Mutating a helical minibinder against an ESX-1 secretion-associated protein

A lone glycine, the one residue with no side chain, sits among the methionines, leucines and isoleucines of a largely helical site on an ESX-1 secretion-associated protein from Mycobacteriales. This site was the target of a 94-residue minibinder. All structures and binding effects described here were computed, and however reasonable they seem, none was measured.

Target sequence: MPSIEPYTQSTFPSRPTTGGRLARQTARDLAAIDHGTDITTARIAAAGEIQQVKVDAVARTGAYAMQQVALVAQMQQQLALAAPAASGDLDFIKTMTVMGVGQIVADTSRAVNRR

Starting binder sequence: ESKLTKTIFKAAKNNPSPAKIAKLILKYLSVFSPEDLIEIISELIEILKDTKEEQKNSNLTSEEITKIIKKKLSRFLKRVVKRLEKKLEEIEAA

This is the structural model for those sequences.
Amino acid sequence: MPSIEPYTQSTFPSRPTTGGRLARQTARDLAAIDHGTDITTARIAAAGEIQQVKVDAVARTGAYAMQQVALVAQMQQQLALAAPAASGDLDFIKTMTVMGVGQIVADTSRAVNRR
Amino acid sequence: ESKLTKTIFKAAKNNPSPAKIAKLILKYLSVFSPEDLIEIISELIEILKDTKEEQKNSNLTSEEITKIIKKKLSRFLKRVVKRLEKKLEEIEAA
Repeated sequence: MPSIEPYTQSTFPSRPTTGGRLARQTARDLAAIDHGTDITTARIAAAGEIQQVKVDAVARTGAYAMQQVALVAQMQQQLALAAPAASGDLDFIKTMTVMGVGQIVADTSRAVNRR
Repeated sequence: ESKLTKTIFKAAKNNPSPAKIAKLILKYLSVFSPEDLIEIISELIEILKDTKEEQKNSNLTSEEITKIIKKKLSRFLKRVVKRLEKKLEEIEAA
């Protein structure tokens, strides 16, 4: 089965059906052969995926943090226009959210890097 | 720390300048675990979302929106101070 090298894409992507995952029916015969011959390759790929997972965890935490900050800033701006007398209270909510999110990101980055 | 905890609680109870309360609470944010911070931030976001939803569903005046924000924020500050007191007591007991 020459089409089953996990890191070579030349055989696998030549099919237009790359828009999804391999169906169990279509991968059934290939999986039996792959398990026996590519354990070493799978261990190398798993190590690379572990490193990528660490990078992704930090990136996802930062992206989530930026999304939460943007949401708060939008709502704070809208409510401050509707209720100017509450603008100080709204600024406090925004500031505390931003600082709290920053602390979470810093704590997450520290924990990931220490491992 | 007992004195600082009482100062924060008194400030939150009297609802003084938000900037002064923010400075005190932010000084002690590092005492909270990431899980505690997530809960605190979620409560802050809920204040904004709930107020926006009430505004959307009702034709609220500026004064009514202000009262809602101040009431929700006062309740939030009391909860944060209580959590901070508990956390500081746990640190002293350790």

In the starting model, binder helix 2 lay against target F92, M96 and M99. Helix 3 ran from target D107, past the glycine, G100, to M75 and L79. Helix 4 met the target's alanine-rich loop and nearby D89. Each variant was compared with the parent sequence, meaning the best design up to that point.

The first variant, L37Y+T51R, was predicted to diminish binding sharply. In the parent, these helix 3 residues both touched the target, L37 at Q103 and I104, and T51 at L79. The variant could not be placed with confidence. Either larger side chain may have crowded the interface, but their effects could not be separated.

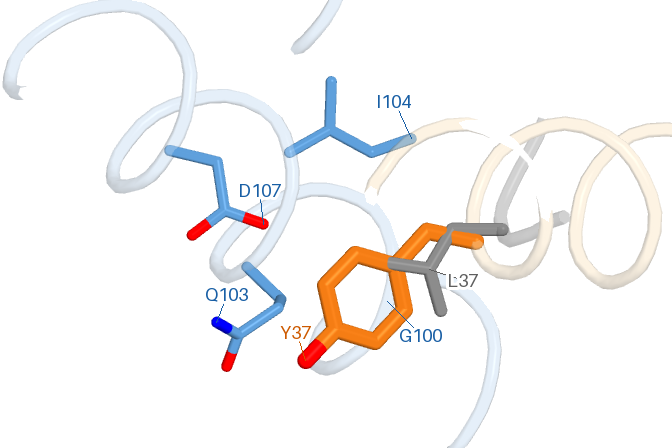
L37Y overlaid on the parent's pose near target G100, Q103, I104 and D107, with the old side chain gray, the new one orange and target residues blue. Dashes in these pictures mark polar contacts in a single prediction; the text follows the consensus of the predictions, so the two can differ.

K52H, farther along helix 3, was computed to be unfavorable. The lysine had rested on target M75 and L79 while hydrogen-bonding to Q78. Histidine kept the bond and the L79 contact but left M75, suggesting that lysine's long, flexible chain spanned this patch better than a ring.

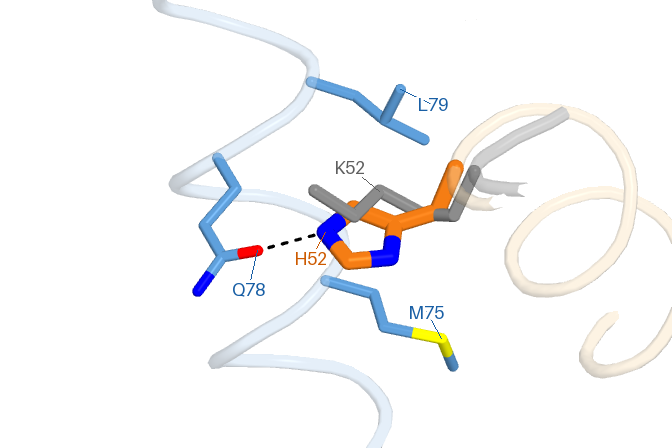
K52H beside target M75, Q78 and L79.

For P34A, the prediction was greatly diminished binding. At the start of helix 3, proline had leaned on target D107, whereas alanine touched I104. Binder I25, K52 and T66 also lost contacts, so the smaller residue may have altered the seating of the whole binder.

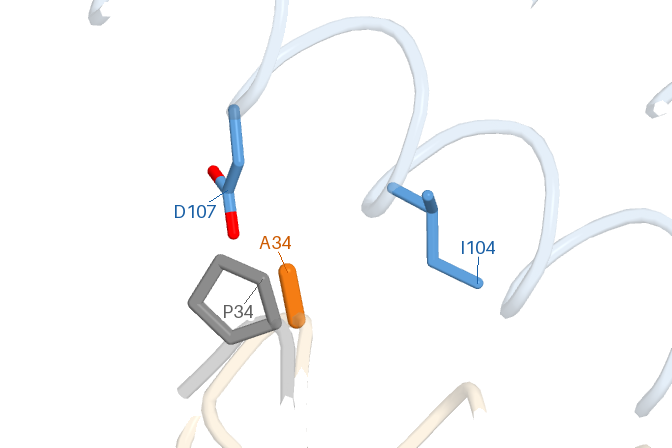
P34A with target I104 and D107.

L37M left predicted binding about the same. Methionine kept leucine's contact with target I104 and exchanged Q103 for G100, while binder F76 left target M96. In this parent, one medium-sized nonpolar side chain could apparently stand in for another.

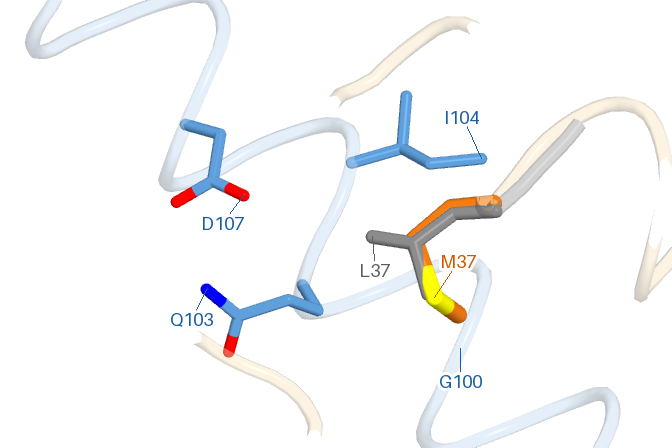
L37M among target G100, Q103, I104 and D107.

L73F, in helix 4, was computed to be highly unfavorable. Phenylalanine touched target D89, F92 and I93, just as leucine had. The rigid ring may have fitted less comfortably, but the contacts themselves offered no explanation.

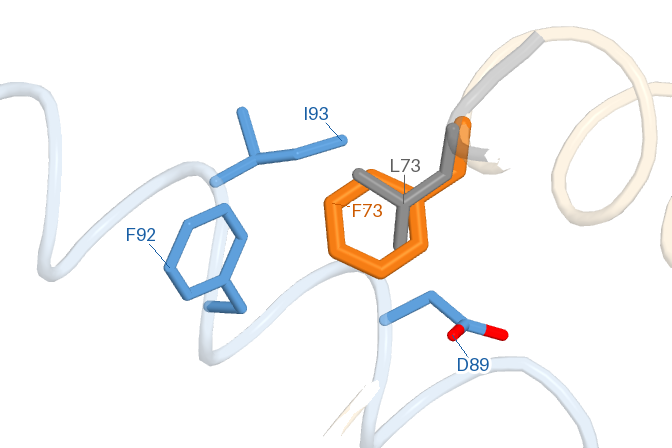
L73F against target D89, F92 and I93.

The pair K52L+S62A was predicted to diminish binding severely. Leucine still covered target M75 and L79 but could not hydrogen-bond to Q78. In helix 4, alanine lacked the hydroxyl through which S62 had bonded to the backbone of target A82. The binder shifted, and its L44 and L48 lost target M96 and I93, respectively. Either missing bond could have contributed.

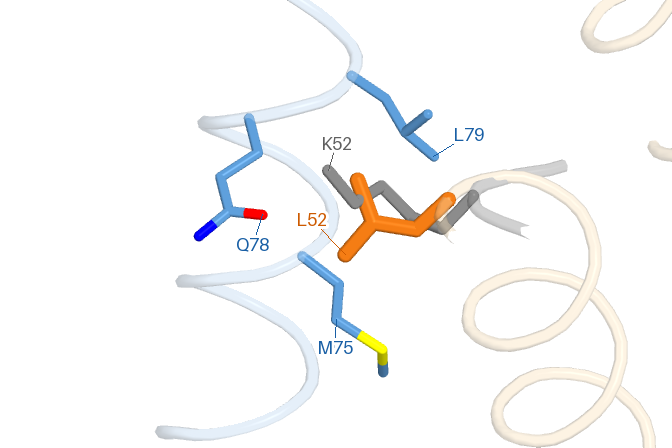
K52L next to target M75, Q78 and L79.

A strongly unfavorable result was computed for T66H. Like threonine, histidine lay on target loop residues A85 and A86, and it added a hydrogen bond to D89. However, binder K70 lost its salt bridge to that aspartate, and binder I69 lost target A86. The new bond seemed a poor exchange for the charge pair and loop packing.

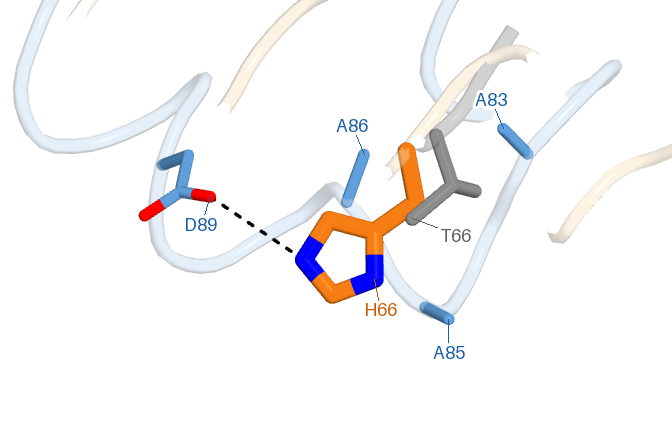
T66H near target A83, A85, A86 and D89.

I41T+L48I made no appreciable difference to predicted binding. In the middle of helix 3, I41 had pressed against target G100 and V101, which threonine only grazed. Isoleucine at 48 retained target V72, M75, L79 and I93 and added Q76, while binder I38 and I45 picked up contacts. These gains may have offset the looser fit at 41.

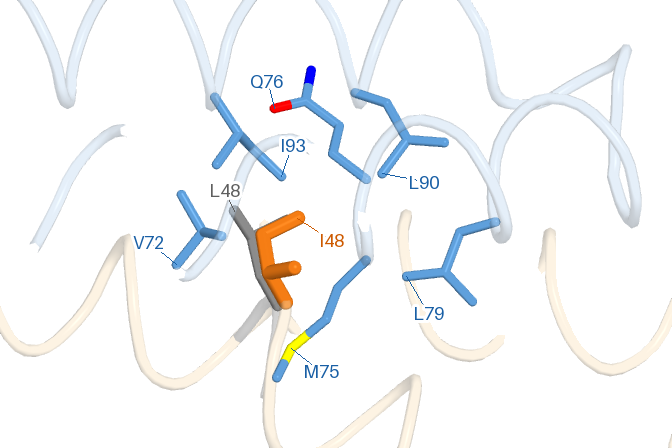
L48I, with the parent overlaid on the new pose, among target V72, M75, Q76, L79, L90 and I93.

P34K was predicted to diminish binding markedly. Lysine gave up proline's contact with target D107, despite its complementary charge, and instead touched I104 and hydrogen-bonded to T108. The binder's backbone gained bonds to target Q103, but its L44, L48 and L73 all lost hydrophobic contacts. Polar gains at one end apparently did not repay those central losses.

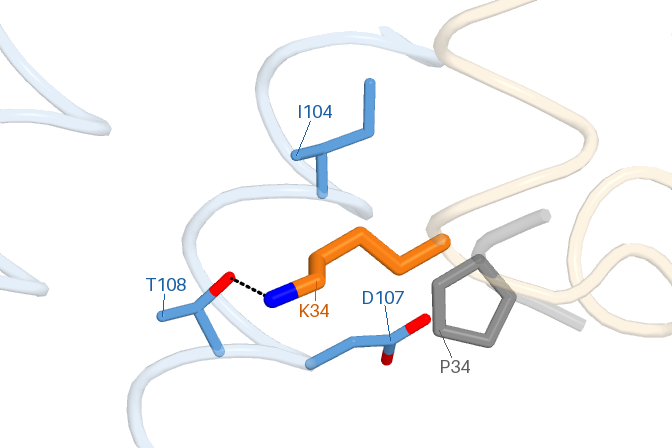
P34K beside target I104, D107 and T108.

Combined as P34K+L73F, two of these mutations were computed to be unfavorable, though less so than either alone. Lysine again traded target D107 for I104, and phenylalanine kept D89, F92 and I93. The central contacts lost with P34K alone survived, which may partly explain why the penalties did not add up.

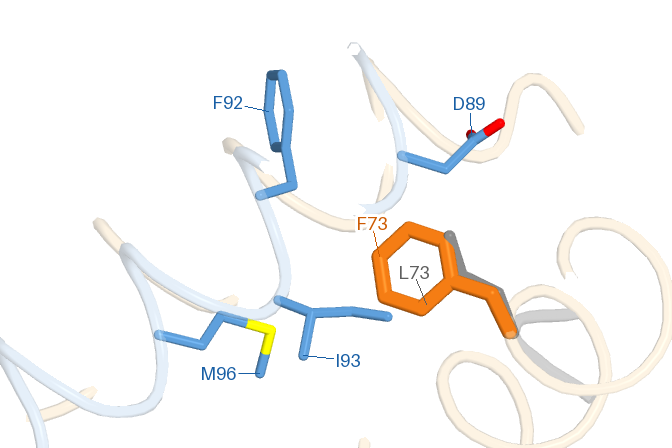
L73F, with the parent overlaid on the new pose, near target D89, F92, I93 and M96.

P34I+S42D was predicted to boost binding and became the parent sequence. Isoleucine preserved proline's contact with target D107, while position 42, also in helix 3, had no consistent target contact as serine or aspartate. Binder I41 gained target Q68, and binder I45 gained L71. Helix 3 may have settled more closely, although neither mutation could be credited alone.

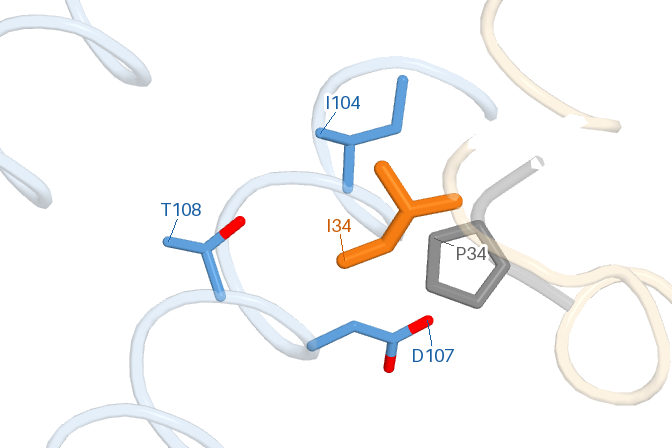
P34I with target I104, D107 and T108.

On this parent, I41S was computed to be very unfavorable. Isoleucine had fitted against target Q68, G100 and V101, but serine merely brushed Y64, T97 and V101. Because glycine leaves room on a helix surface, a residue as small and polar as serine probably left a gap.

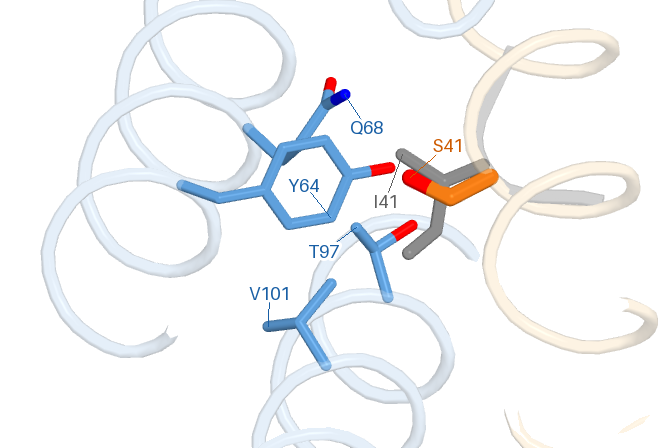
I41S, with the parent overlaid on the new pose, near target Y64, Q68, T97 and V101.

With I69K, binding was predicted to diminish drastically. This helix 4 isoleucine had nestled against target A86 and L90, and the variant had no reliable placement. Putting a charge against those nonpolar residues was a likely cause, even with target D89 nearby.

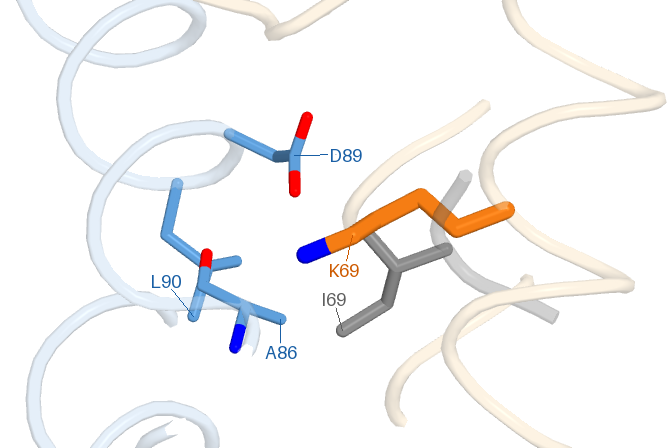
I69K overlaid on the parent's pose beside target A86, D89 and L90.

L37M, now made alongside I34 and D42, was computed to be strongly unfavorable. Methionine again exchanged target Q103 for G100 and kept I104. This time, binder L44 lost target M96, and binder L48 lost L79 and I93, although binder D42 gained a hydrogen bond to target Y64. Tolerance of methionine thus appeared to depend on the surrounding sequence.

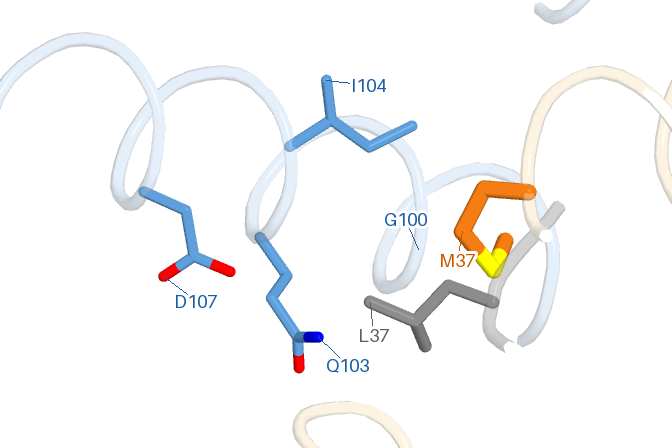
L37M near target G100, Q103, I104 and D107.

Predicted binding was essentially unchanged by S30N. Both serine and asparagine only skimmed target Q103, consistent with a peripheral role for this helix 2 position.

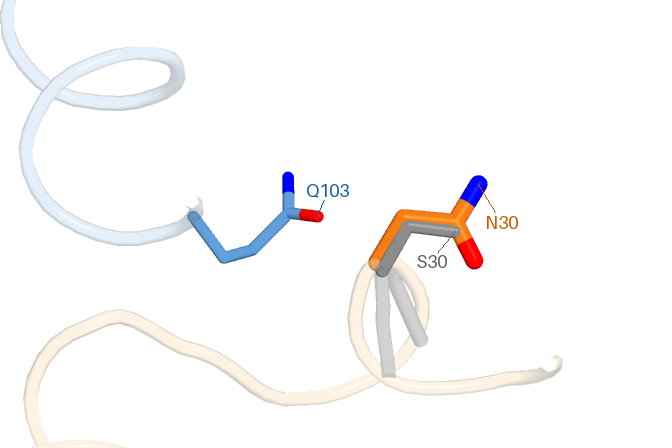
S30N beside target Q103.

I34F+S62M was predicted to diminish binding. Phenylalanine kept target D107 and added I104. Methionine reached target P84 but gave up serine's hydrogen bond to the A82 backbone. That loss was a plausible cause, although the extra bulk at 34 could not be excluded.

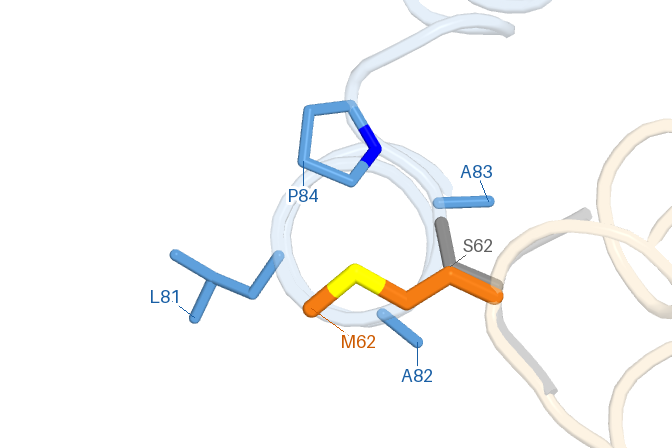
S62M at target L81, A82, A83 and P84.

The computed effect of I38Y was favorable, and this variant became the parent sequence. From helix 3, isoleucine had scarcely reached target Y64 and I104. Tyrosine lay against both, and binder I41 gained target T97. The broad ring presumably filled space that the shorter side chain had left open.

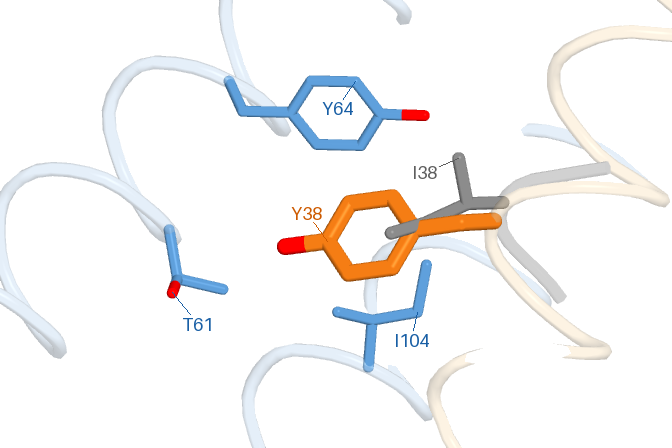
I38Y among target T61, Y64 and I104.

S30G+K52L was computed to be unfavorable. Glycine, like serine, hardly touched target Q103. Leucine rested on target M75, Q78 and L79 but again lacked lysine's hydrogen bond to Q78. The missing bond may have mattered, as may glycine's tendency to destabilize helices.

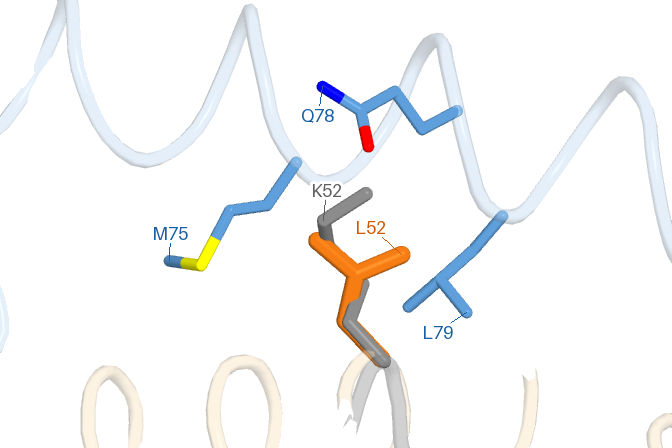
K52L, with the parent overlaid on the new pose, beside target M75, Q78 and L79.

I41Y+Q55L was predicted to diminish binding substantially. Tyrosine kept target T97 and G100 and reached I104, but lost Q68 and V101. Position 55, farther down helix 3, made only glancing contact with target L79 as either residue. Binder L44 and L48 lost hydrophobic contacts, suggesting that the ring wedged the helices apart, though it was not tested alone.

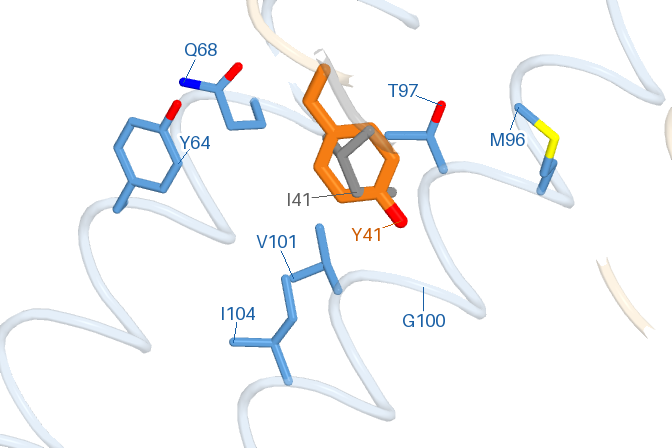
I41Y among target Y64, Q68, M96, T97, G100, V101 and I104.

The best design overall carried P34I+I38Y+S42D, all in helix 3. It had a confidently modelled interface and was predicted to bind far better than the starting design.

Final binder sequence: ESKLTKTIFKAAKNNPSPAKIAKLILKYLSVFSIEDLYEIIDELIEILKDTKEEQKNSNLTSEEITKIIKKKLSRFLKRVVKRLEKKLEEIEAA

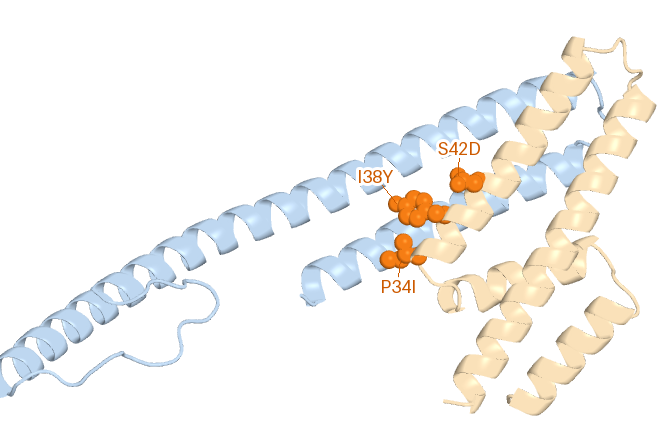
The final complex, with the target pale blue, the binder pale orange and the side chains that differ from the start as orange spheres.

Against this target, the predictions favored a continuous hydrophobic face on binder helix 3. It comprised isoleucine at 34 on target D107 (introduced together with D42), leucine at 37 on Q103 and I104, tyrosine at 38 on Y64 and I104, and a medium-sized branched residue at 41 over G100 and V101. Binder L44, I45 and L48 extended this face across target V72, M75, L79, I93 and M96. On either side, helix 2 covered target F92, M96 and M99 with nonpolar residues, and helix 4 supplied aliphatic I69 against A86 and L90, and L73 against I93.

Around this core, the predictions favored keeping binder K52 bonded to target Q78, S62 bonded to the A82 backbone, and K70 paired with D89, with threonine retained at 66. They disfavored alanine or lysine at binder position 34, serine at 41, a charge at 69 and phenylalanine at 73, and cast doubt on methionine at 37 and tyrosine at 37 or 41. Added bulk was computed to help where a side chain fell short of the target, whereas new hydrogen bonds did not rescue variants that lost central packing.